# Substitutions in a minibinder against a NO VEIN C-terminal domain-containing protein

Target, from Macrococcus caseolyticus (possibly one domain of the protein): MRLDALGILDNAVIPDKKRVVTIIEGTPSSRVPGEFSRRSPYKRNYIKDTIVNLKTGFSGEQLVMDYEVKRLKKSGYAERIEHVSLTDDSLGYDLLSFEEDGRYRYIEVKTTKFNISSSGSYYISANELKCAQNKNYWIYYVVDVESDNPKLYLMKNPFKDKQIHLEPISYKVNFKL

Starting binder, 63 residues: QVPLRDYSNRELARMSLADLEELIAQATDPIYLVKLQIHYRANRRRQRWRARRAARASGRGGR

Here is the predicted structure of the unmutated complex.
Amino acid sequence: MRLDALGILDNAVIPDKKRVVTIIEGTPSSRVPGEFSRRSPYKRNYIKDTIVNLKTGFSGEQLVMDYEVKRLKKSGYAERIEHVSLTDDSLGYDLLSFEEDGRYRYIEVKTTKFNISSSGSYYISANELKCAQNKNYWIYYVVDVESDNPKLYLMKNPFKDKQIHLEPISYKVNFKL
Amino acid sequence: QVPLRDYSNRELARMSLADLEELIAQATDPIYLVKLQIHYRANRRRQRWRARRAARASGRGGR
């Protein structure tokens, strides 16, 4: 039975749920000791994890879309915001939005279901980092996205901040035979 | 009718709700199904947003 699919289709009904979203500008101000992002020793289901990541990411992107439309309502740019990652996820950002003066704001959305308990981290691709070096680039970090009071951190181009630490995760090896 | 195959995000974003419903009804891959549902929800939100905008313009157009 595919009751989950039916439940998702029913979300096309106008949701009645309005949420209070806490907006935090700039670098995160809270420093919480300890890391609690532990994985169970049991084997993770790759398909389930992919599904959860897709749903979580979309939820965060929609929360950000709603915020940007509200932020830009009076400046007249709200109708021109584009959720570009729906059509092309290779661009290095999720939303094409605006400053109130009409310059583009390129927004990458990073989302977690957890109310993080320590300094935050997220993964960034080489393409996203390249985009950050060349554009008015923002990271919008959505915390606790499934709750009644998610938090939205607005981080202007945090990769130009020398306090940011980038850790390489993997390397592609090329060779000839 | 919509041919049965996996469509790209660009293709799915251009599809009607009716086409997406047909693909959702036929999908067997659970990851692809979620991608279809994401595009369906995004399309429904655009339609609702357009309807709200039209209603506001009609209220203003009455002046």
């Amino acid at each position: 039975m595919r009751l989950d699919a039916l439940g998702i289709l029913d979300n096309a009904v106008i949701p009645d749920k309005k949420r209070v979203v806490t907006i935090i500008e700039g670098t995160p101000s809270s420093r919480v000791p300890g890391e609690f992002s532990r994985r169970s020793p049991y084997k993770r289901n790759y398909i389930k994890d992919t599904i959860v990541n897709l749903k979580t990411g979309f939820s965060g992107e929609q929360l950000v879309m709603d915020y940007e439309v509200k932020r830009l309502k009076k400046s007249g740019y709200a109708e021109r915001i584009e959720h570009v990652s729906l059509t092309d996820d290779s661009l290095g950002y999720d939303l094409l939005s605006f400053e109130e003066d009409g310059r583009y704001r390129y927004i990458e959305v990073k989302t977690t279901k957890f109310n993080i308990s320590s300094s935050g981290s997220y993964y960034i691709s080489a393409n996203e980092l390249k985009c950050a070096q060349n554009k008015n680039y923002w990271i919008y970090y959505v915390v606790d996205v499934e709750s009644d009071n998610p938090k939205l951190y607005l981080m202007k181009n945090p990769f130009k901040d020398k306090q940011i630490h980038l850790e390489p995760i993997s390397y592609k090896v090329n060779f000839k035979l | 009718q919509v041919p049965l195959r996996d469509y790209s995000n660009r293709e799915l974003a251009r599809m009607s709700l009716a086409d997406l419903e047909e693909l959702i009804a036929q999908a067997t891959d659970p990851i692809y199904l979620v991608k279809l549902q994401i595009h369906y929800r995004a399309n429904r939100r655009r339609q609702r947003w357009r309807a709200r905008r039209a209603a506001r313009a009609s209220g203003r157009g009455g002046r």

In the starting model, binder helix 3 ran along a largely hydrophobic target surface formed by Ile47, Thr50, Ile51, Leu54 and Phe58, then reached the target's acidic Asp66 and Glu79. Binder helix 1 lay beside target Thr87 and Asp88. All structures and binding outcomes described here were computed rather than measured.

Each candidate was built from the baseline, the best design up to that point, and compared with it. Substituted residues always belong to the binder.

## Contacts from the three binder helices

The first candidate combined Ile24→Val in helix 2 with Gln37→Met in helix 3. Ile24 had no stable target contact, and Gln37 grazed target Ala5 and Ile8. The pair was predicted to leave the binder holding the target far less tightly. No reliable pose emerged, so neither substitution could be singled out.

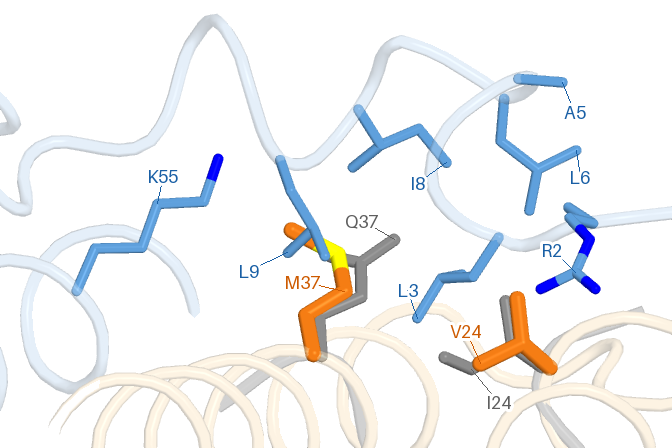
Gln37→Met and Ile24→Val near target Ala5, Ile8 and Leu9, with old side chains gray, new ones orange and target residues blue. Each close-up shows one of several predicted models, with close polar atoms joined by dashes; some don't hold up in repeat predictions, and the text doesn't count them.

Asn9→Asp altered a helix 1 residue that rested against target Thr87. The result was a weaker predicted binder. Asp9 kept that contact but placed its negative charge near target Asp89, making repulsion the likely cause.

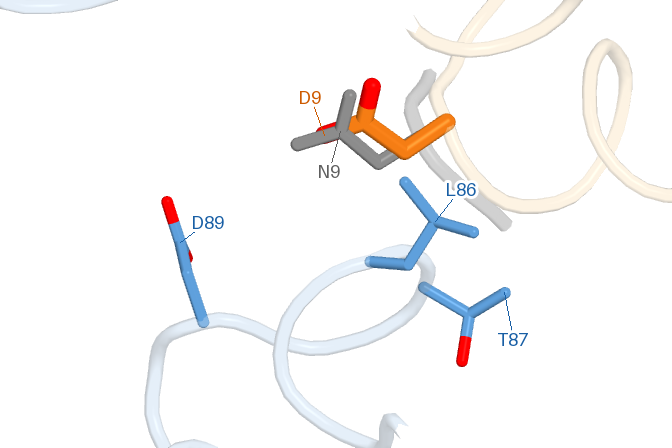
Asn9→Asp with target Leu86, Thr87 and Asp89.

Arg10→Ala, Ile24→Leu and Gln37→Arg were tested together. Arg10 had formed a salt bridge with target Asp88, Ile24 had no lasting partner, and Gln37 skimmed target Ala5 and Ile8. Relative to the baseline, this candidate was predicted to bind far worse. It could not be placed with confidence, leaving the cause unresolved.

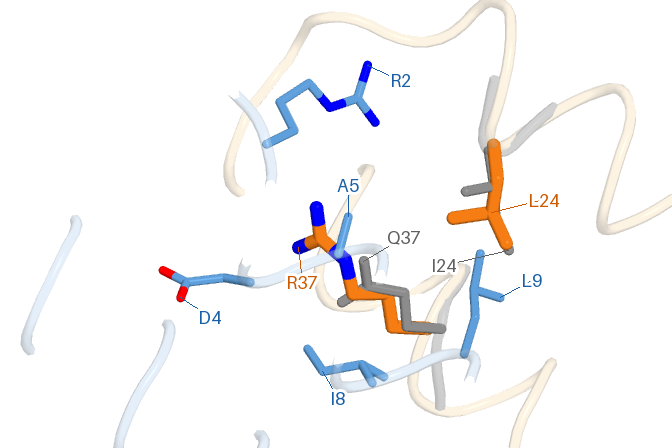
Gln37→Arg and Ile24→Leu, overlaid on the baseline pose, with target Ala5, Ile8 and Leu9.

## Along helix 3

Arg46→Ile replaced a helix 3 residue in marginal contact with target Leu86. Predicted binding stayed about level. Ile46 found no consistent partner, suggesting that this position contributed little.

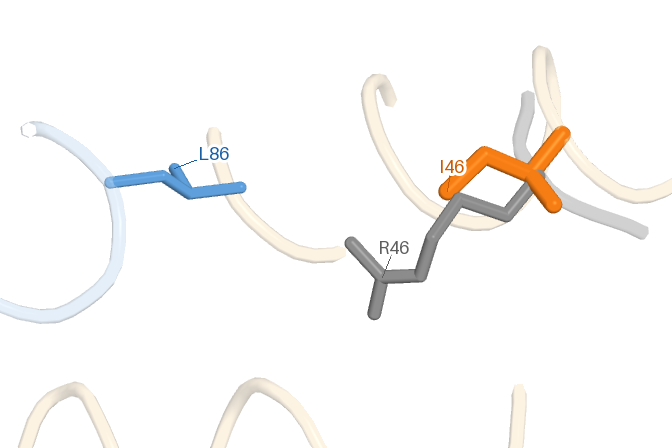
Arg46→Ile with target Leu86.

Ala42→Val was paired with Arg48→Lys. Ala42 brushed target Phe58 and Leu86, while Arg48 stood clear of the target. The pair left modelled binding about as tight as before. Val42 fitted against both hydrophobic residues, but binder Ile38 lost target Leu54 and binder Arg45 lost its hydrogen bond to target Gln62, perhaps cancelling the gain.

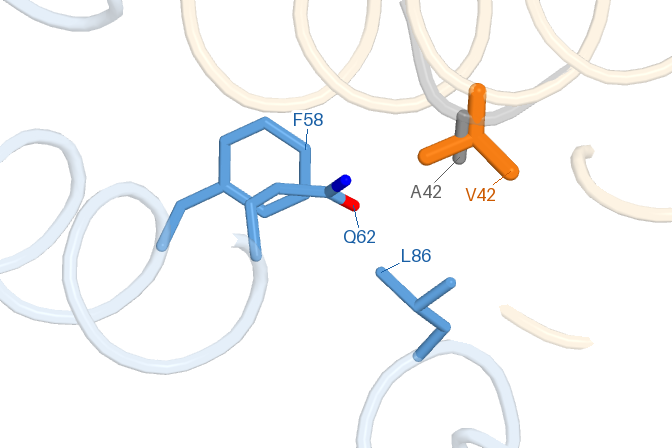
Ala42→Val with target Phe58, Gln62 and Leu86.

Ile31→Leu and Gln37→Glu changed one residue seated on target Ile47 and Thr50 and another that grazed target Ala5 and Ile8. The binder came out weaker in the prediction. Leu31 added target Ile51 and Glu37 met target Leu3 and Leu9, but binder Pro30, Val34 and Ile38 each lost a contact. A carboxylate among leucines or a shifted helix could have been responsible.

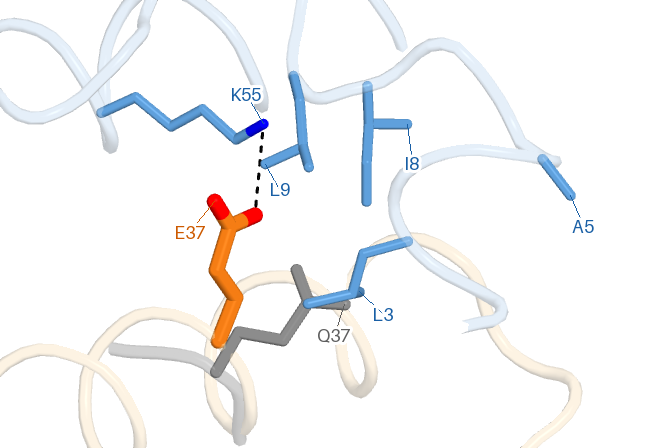
Gln37→Glu with target Leu3, Ala5, Ile8 and Leu9.

Ile31→Glu alone changed the side chain lying against target Ile47 and Thr50. It was expected to bind far worse than the baseline, and no dependable pose was found. Burying a charge against this mostly nonpolar patch was presumably costly.

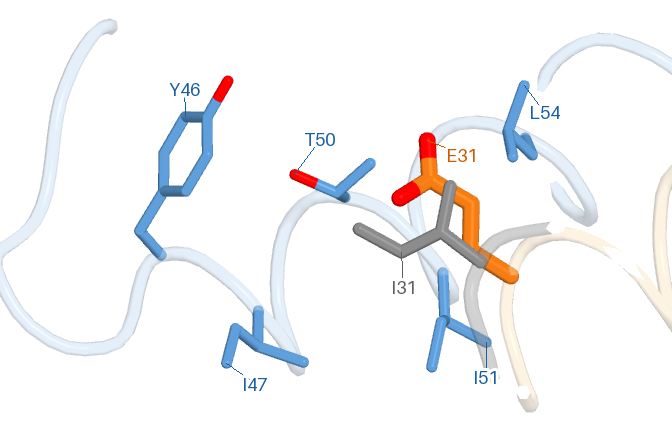
Ile31→Glu with target Ile47, Thr50, Ile51 and Leu54.

Trp49→Phe exchanged the aromatic ring that leaned on target Glu79, late in helix 3. Predicted binding went up, and this candidate became the baseline. Phe49 retained the Glu79 contact, while binder Arg45 lost its packing against target Gln62. The smaller ring may have fitted more easily, though the contacts did not explain the gain.

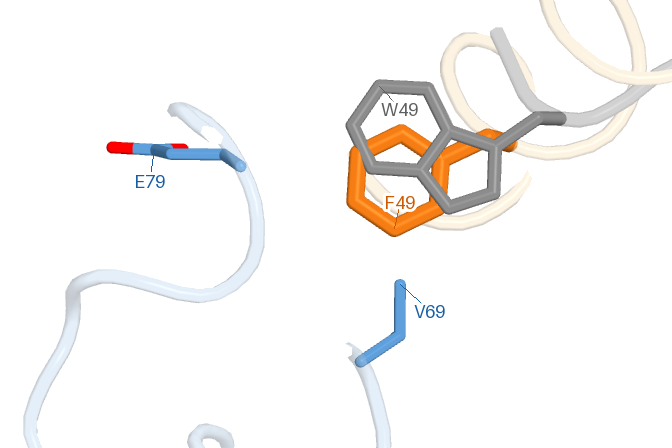
Trp49→Phe with target Val69 and Glu79.

## The middle and start of helix 3

His39→Tyr altered a residue resting on target Leu86. It was predicted to leave the binder holding about as tightly, and was not retained. Tyr39 added a hydrogen bond to the Leu86 backbone, and binder Arg41 gained one to the target Ile14 backbone. Binder Asn9 lost target Thr87, possibly offsetting both.

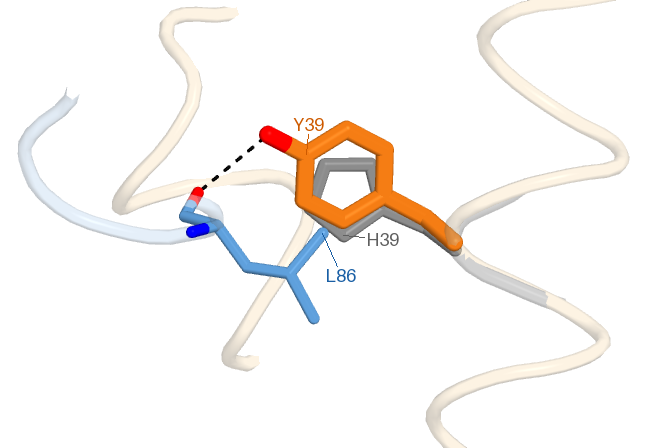
His39→Tyr with target Leu86.

Gln37→Met was next tested alone, on a baseline in which Gln37 just reached target Leu9. It gave a weaker predicted binder. Met37 settled against Leu9, but binder Ala42 lost target Phe58, so the added hydrophobic contact may have displaced the helix.

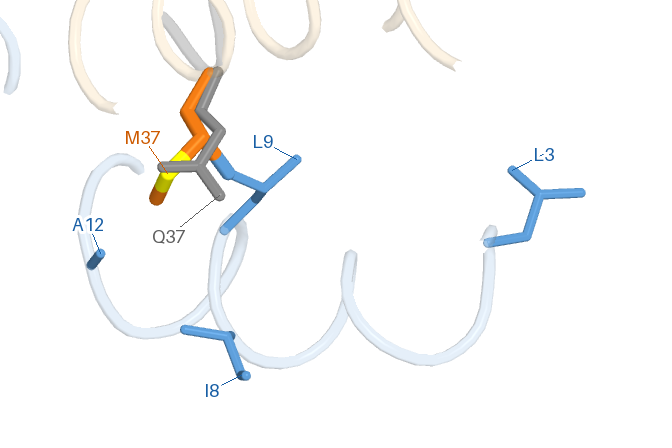
Gln37→Met with target Ile8, Leu9 and Ala12.

Val34→Phe was combined with Arg48→Glu. Val34 nestled among target Ile51, Leu54 and Lys55, whereas Arg48 had no regular partner. Against the baseline, the candidate was predicted to bind far worse, and its placement was unreliable. Crowding by the phenyl ring was plausible, although the charge reversal could also have contributed.

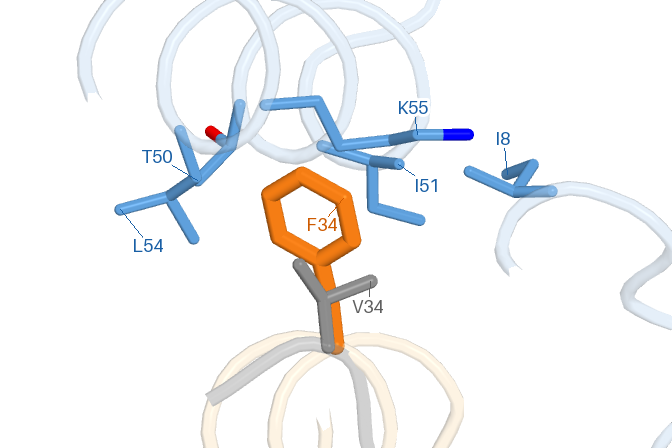
Val34→Phe, overlaid on the baseline pose, with target Ile51, Leu54 and Lys55.

Val34→Arg changed only the residue held by target Ile51, Leu54 and Lys55. Predicted binding fell steeply, with no trustworthy pose. A long cationic side chain was probably ill suited to a tight, largely nonpolar site beside a lysine.

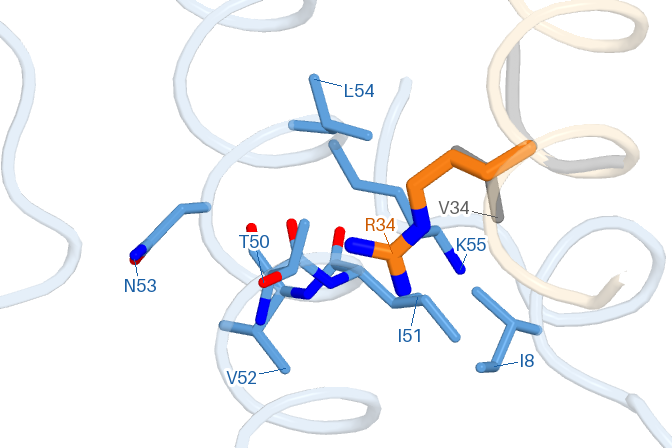
Val34→Arg, overlaid on the baseline pose, with target Ile51, Leu54 and Lys55.

Gln37→Phe introduced a ring where glutamine lightly touched target Leu9. It left computed binding far weaker. Phe37 contacted target Leu6, Leu9 and Asp10, and binder Arg41 gained a salt bridge to Asp10 and a hydrogen bond to the target Ile14 backbone. As with methionine, however, binder Ala42 lost target Phe58, suggesting that the new contacts came at the expense of the overall fit.

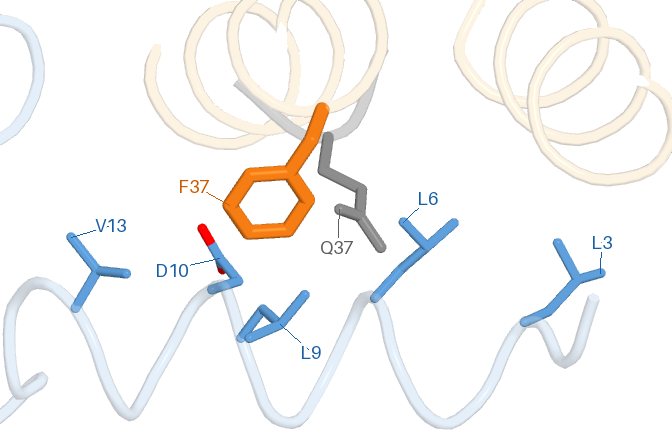
Gln37→Phe with target Leu6, Leu9 and Asp10.

## The acidic edges and the central patch

Arg10→Gln removed a helix 1 charge that, in this baseline, only skirted target Thr87 and Asp88. The candidate ended up with much the same predicted binding. Gln10 lay against Thr87, and the arginine's charge appeared dispensable.

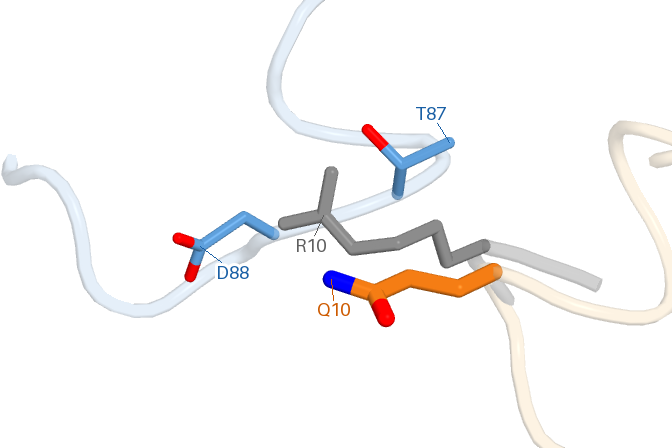
Arg10→Gln with target Thr87 and Asp88.

Thr28→Trp, in a loop, accompanied Arg48→Lys and Arg53→Lys. Of the original residues, only Arg53 engaged the target, through packing and a salt bridge with Glu79. This candidate was predicted to bind worse than the baseline. Lys53 scarcely reached Glu79, and binder Ala42 lost target Phe58. These losses may have outweighed the gains, which included Trp28 meeting target Arg2 and binder Arg56 pairing with Glu79.

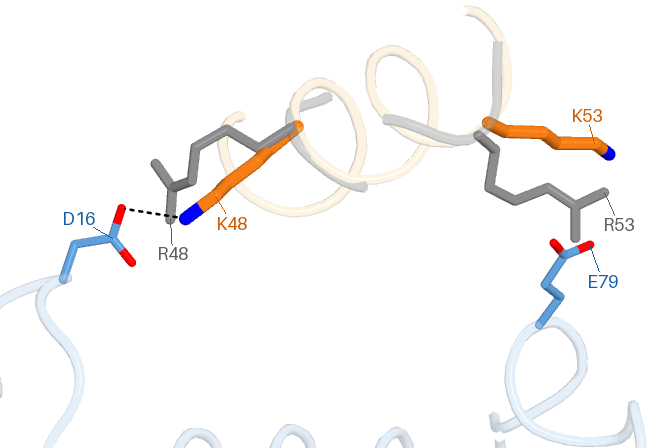
Arg53→Lys and Arg48→Lys with target Asp16 and Glu79.

Asn9→Arg was paired with Gln47→Glu. Asn9 sat against target Thr87, and Gln47 had no stable target contact. Predicted binding rose, and both substitutions entered the baseline. Arg9 formed a salt bridge with target Asp89, hydrogen-bonded to the target Ser85 backbone and lay along target Leu86 and Thr87, while Glu47 remained unengaged. Charge complementarity would fit both this result and the loss with Asp9, although Arg9 was not tested alone.

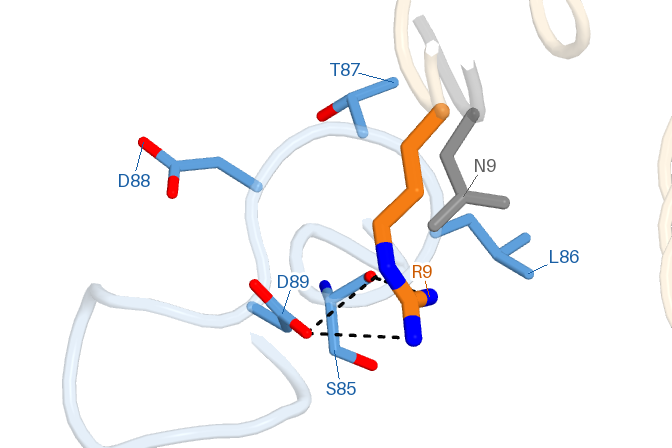
Asn9→Arg with target Ser85, Leu86, Thr87 and Asp89.

The next candidate carried Ile31→Phe, Leu33→Lys and Arg56→Lys. Ile31 rested on target Ile47 and Thr50, Leu33 brushed target Ile8, and Arg56 paired with target Glu79. The set left modelled binding far less tight. Lys56 kept the salt bridge and Lys33 made no lasting contact. Phe31 moved from Ile47 toward target Ile51 and Leu54, while binder Pro30, Val34 and Lys35 each lost a hydrophobic partner. The ring may have crowded its neighbours, but its effect was not isolated.

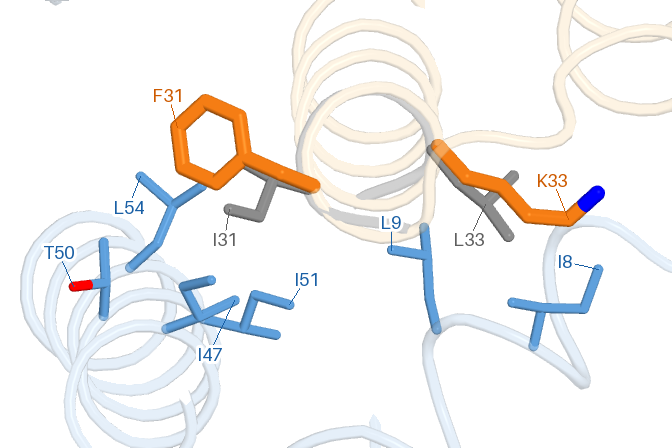
Ile31→Phe and Leu33→Lys with target Ile8, Ile47, Thr50, Ile51 and Leu54.

Ala13→Ser, Gln37→Arg and Ile38→Leu were made together. Ala13 grazed target Thr87, Gln37 now lay against target Ala12, and Ile38 covered target Leu54 and Phe58. The predicted binder was far weaker and had no well-defined pose. Both candidates containing Arg37 had fared this way, which cast suspicion on it without establishing the cause.

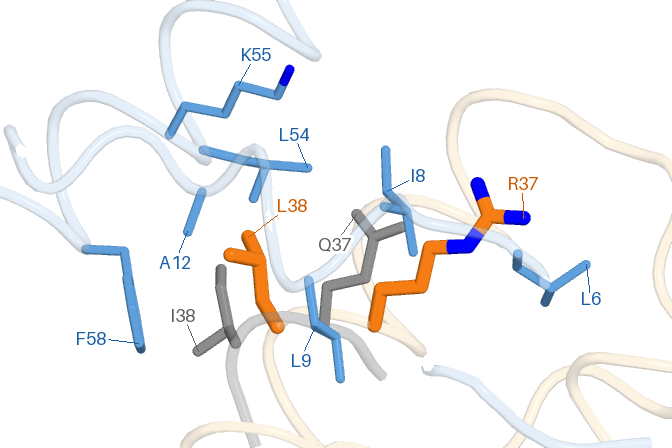
Gln37→Arg and Ile38→Leu, overlaid on the baseline pose, with target Ala12, Leu54 and Phe58.

Gln26→Arg in helix 2 was combined with Ile38→Met and Ala42→Gly. Gln26 had no regular partner, Ile38 contacted target Leu54 and Phe58, and Ala42 contacted target Phe58 and Leu86. This candidate was predicted to bind better than the baseline, and replaced it. Met38 spanned Phe58 and Leu86, perhaps using room vacated by Gly42, while Arg26 stayed unengaged. Binder Pro30 exchanged target Ile47 for Ile8 and Ile51, and binder Gln37 hydrogen-bonded to the target Ala12 backbone. No single substitution could be credited.

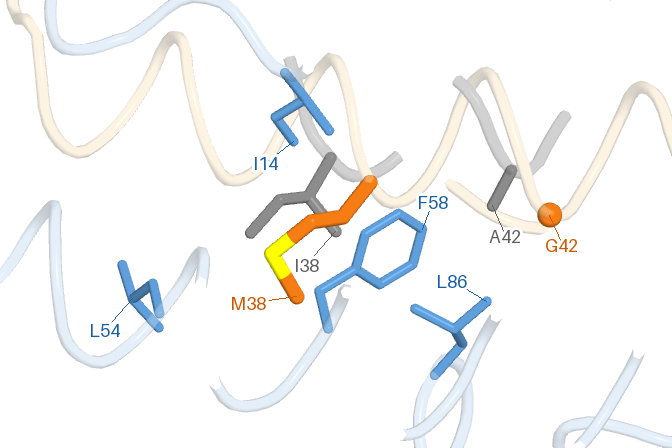
Ile38→Met and Ala42→Gly with target Leu54, Phe58 and Leu86.

## The interface as a whole

The best design carried Asn9→Arg, Gln26→Arg, Ile38→Met, Ala42→Gly, Gln47→Glu and Trp49→Phe. It had a confidently modelled interface and was predicted to bind far better than the starting binder.

Final binder: QVPLRDYSRRELARMSLADLEELIARATDPIYLVKLQMHYRGNRRRERFRARRAARASGRGGR

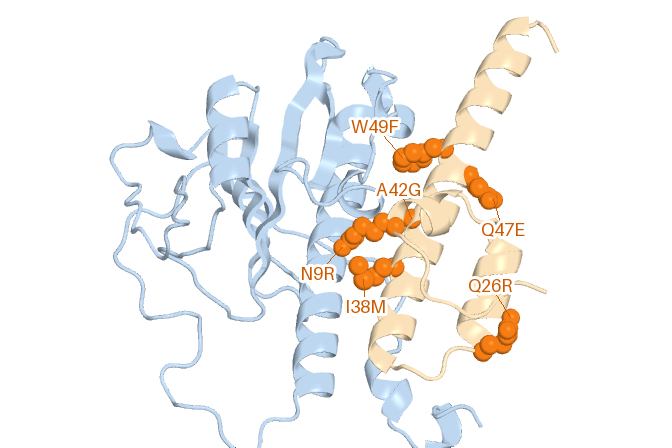
The final complex, with the target pale blue, the binder pale orange and side chains that differ from the start as orange spheres.

The predictions favored compact hydrophobic residues early in binder helix 3, with Pro30, Ile31 and Val34 covering target Ile8, Ile47, Thr50, Ile51 and Leu54. Further along, they favored flexible Met38, alongside Gly42, against target Phe58 and Leu86. Phenylalanine was preferred to tryptophan at binder position 49, which finally contacted target Met65, Val69, Glu79 and Ile81. Position 37 did best as glutamine, which in the final model hydrogen-bonded to the backbone of target Ala12 and Ile14.

Around this core, the models favored arginines facing the target's acidic residues: binder Arg9 at Asp89, Arg41 and Arg44 at Asp16, Arg45 at Asp66, and Arg53 against Glu79. They argued against an acid at binder position 9, a charge at 31 or 34, and replacement of Gln37. Aromatic rings at 31 and 34 also looked unfavorable, although they were tested only in combination. Added contacts alone did not mean better predicted binding, particularly when existing hydrophobic contacts were lost.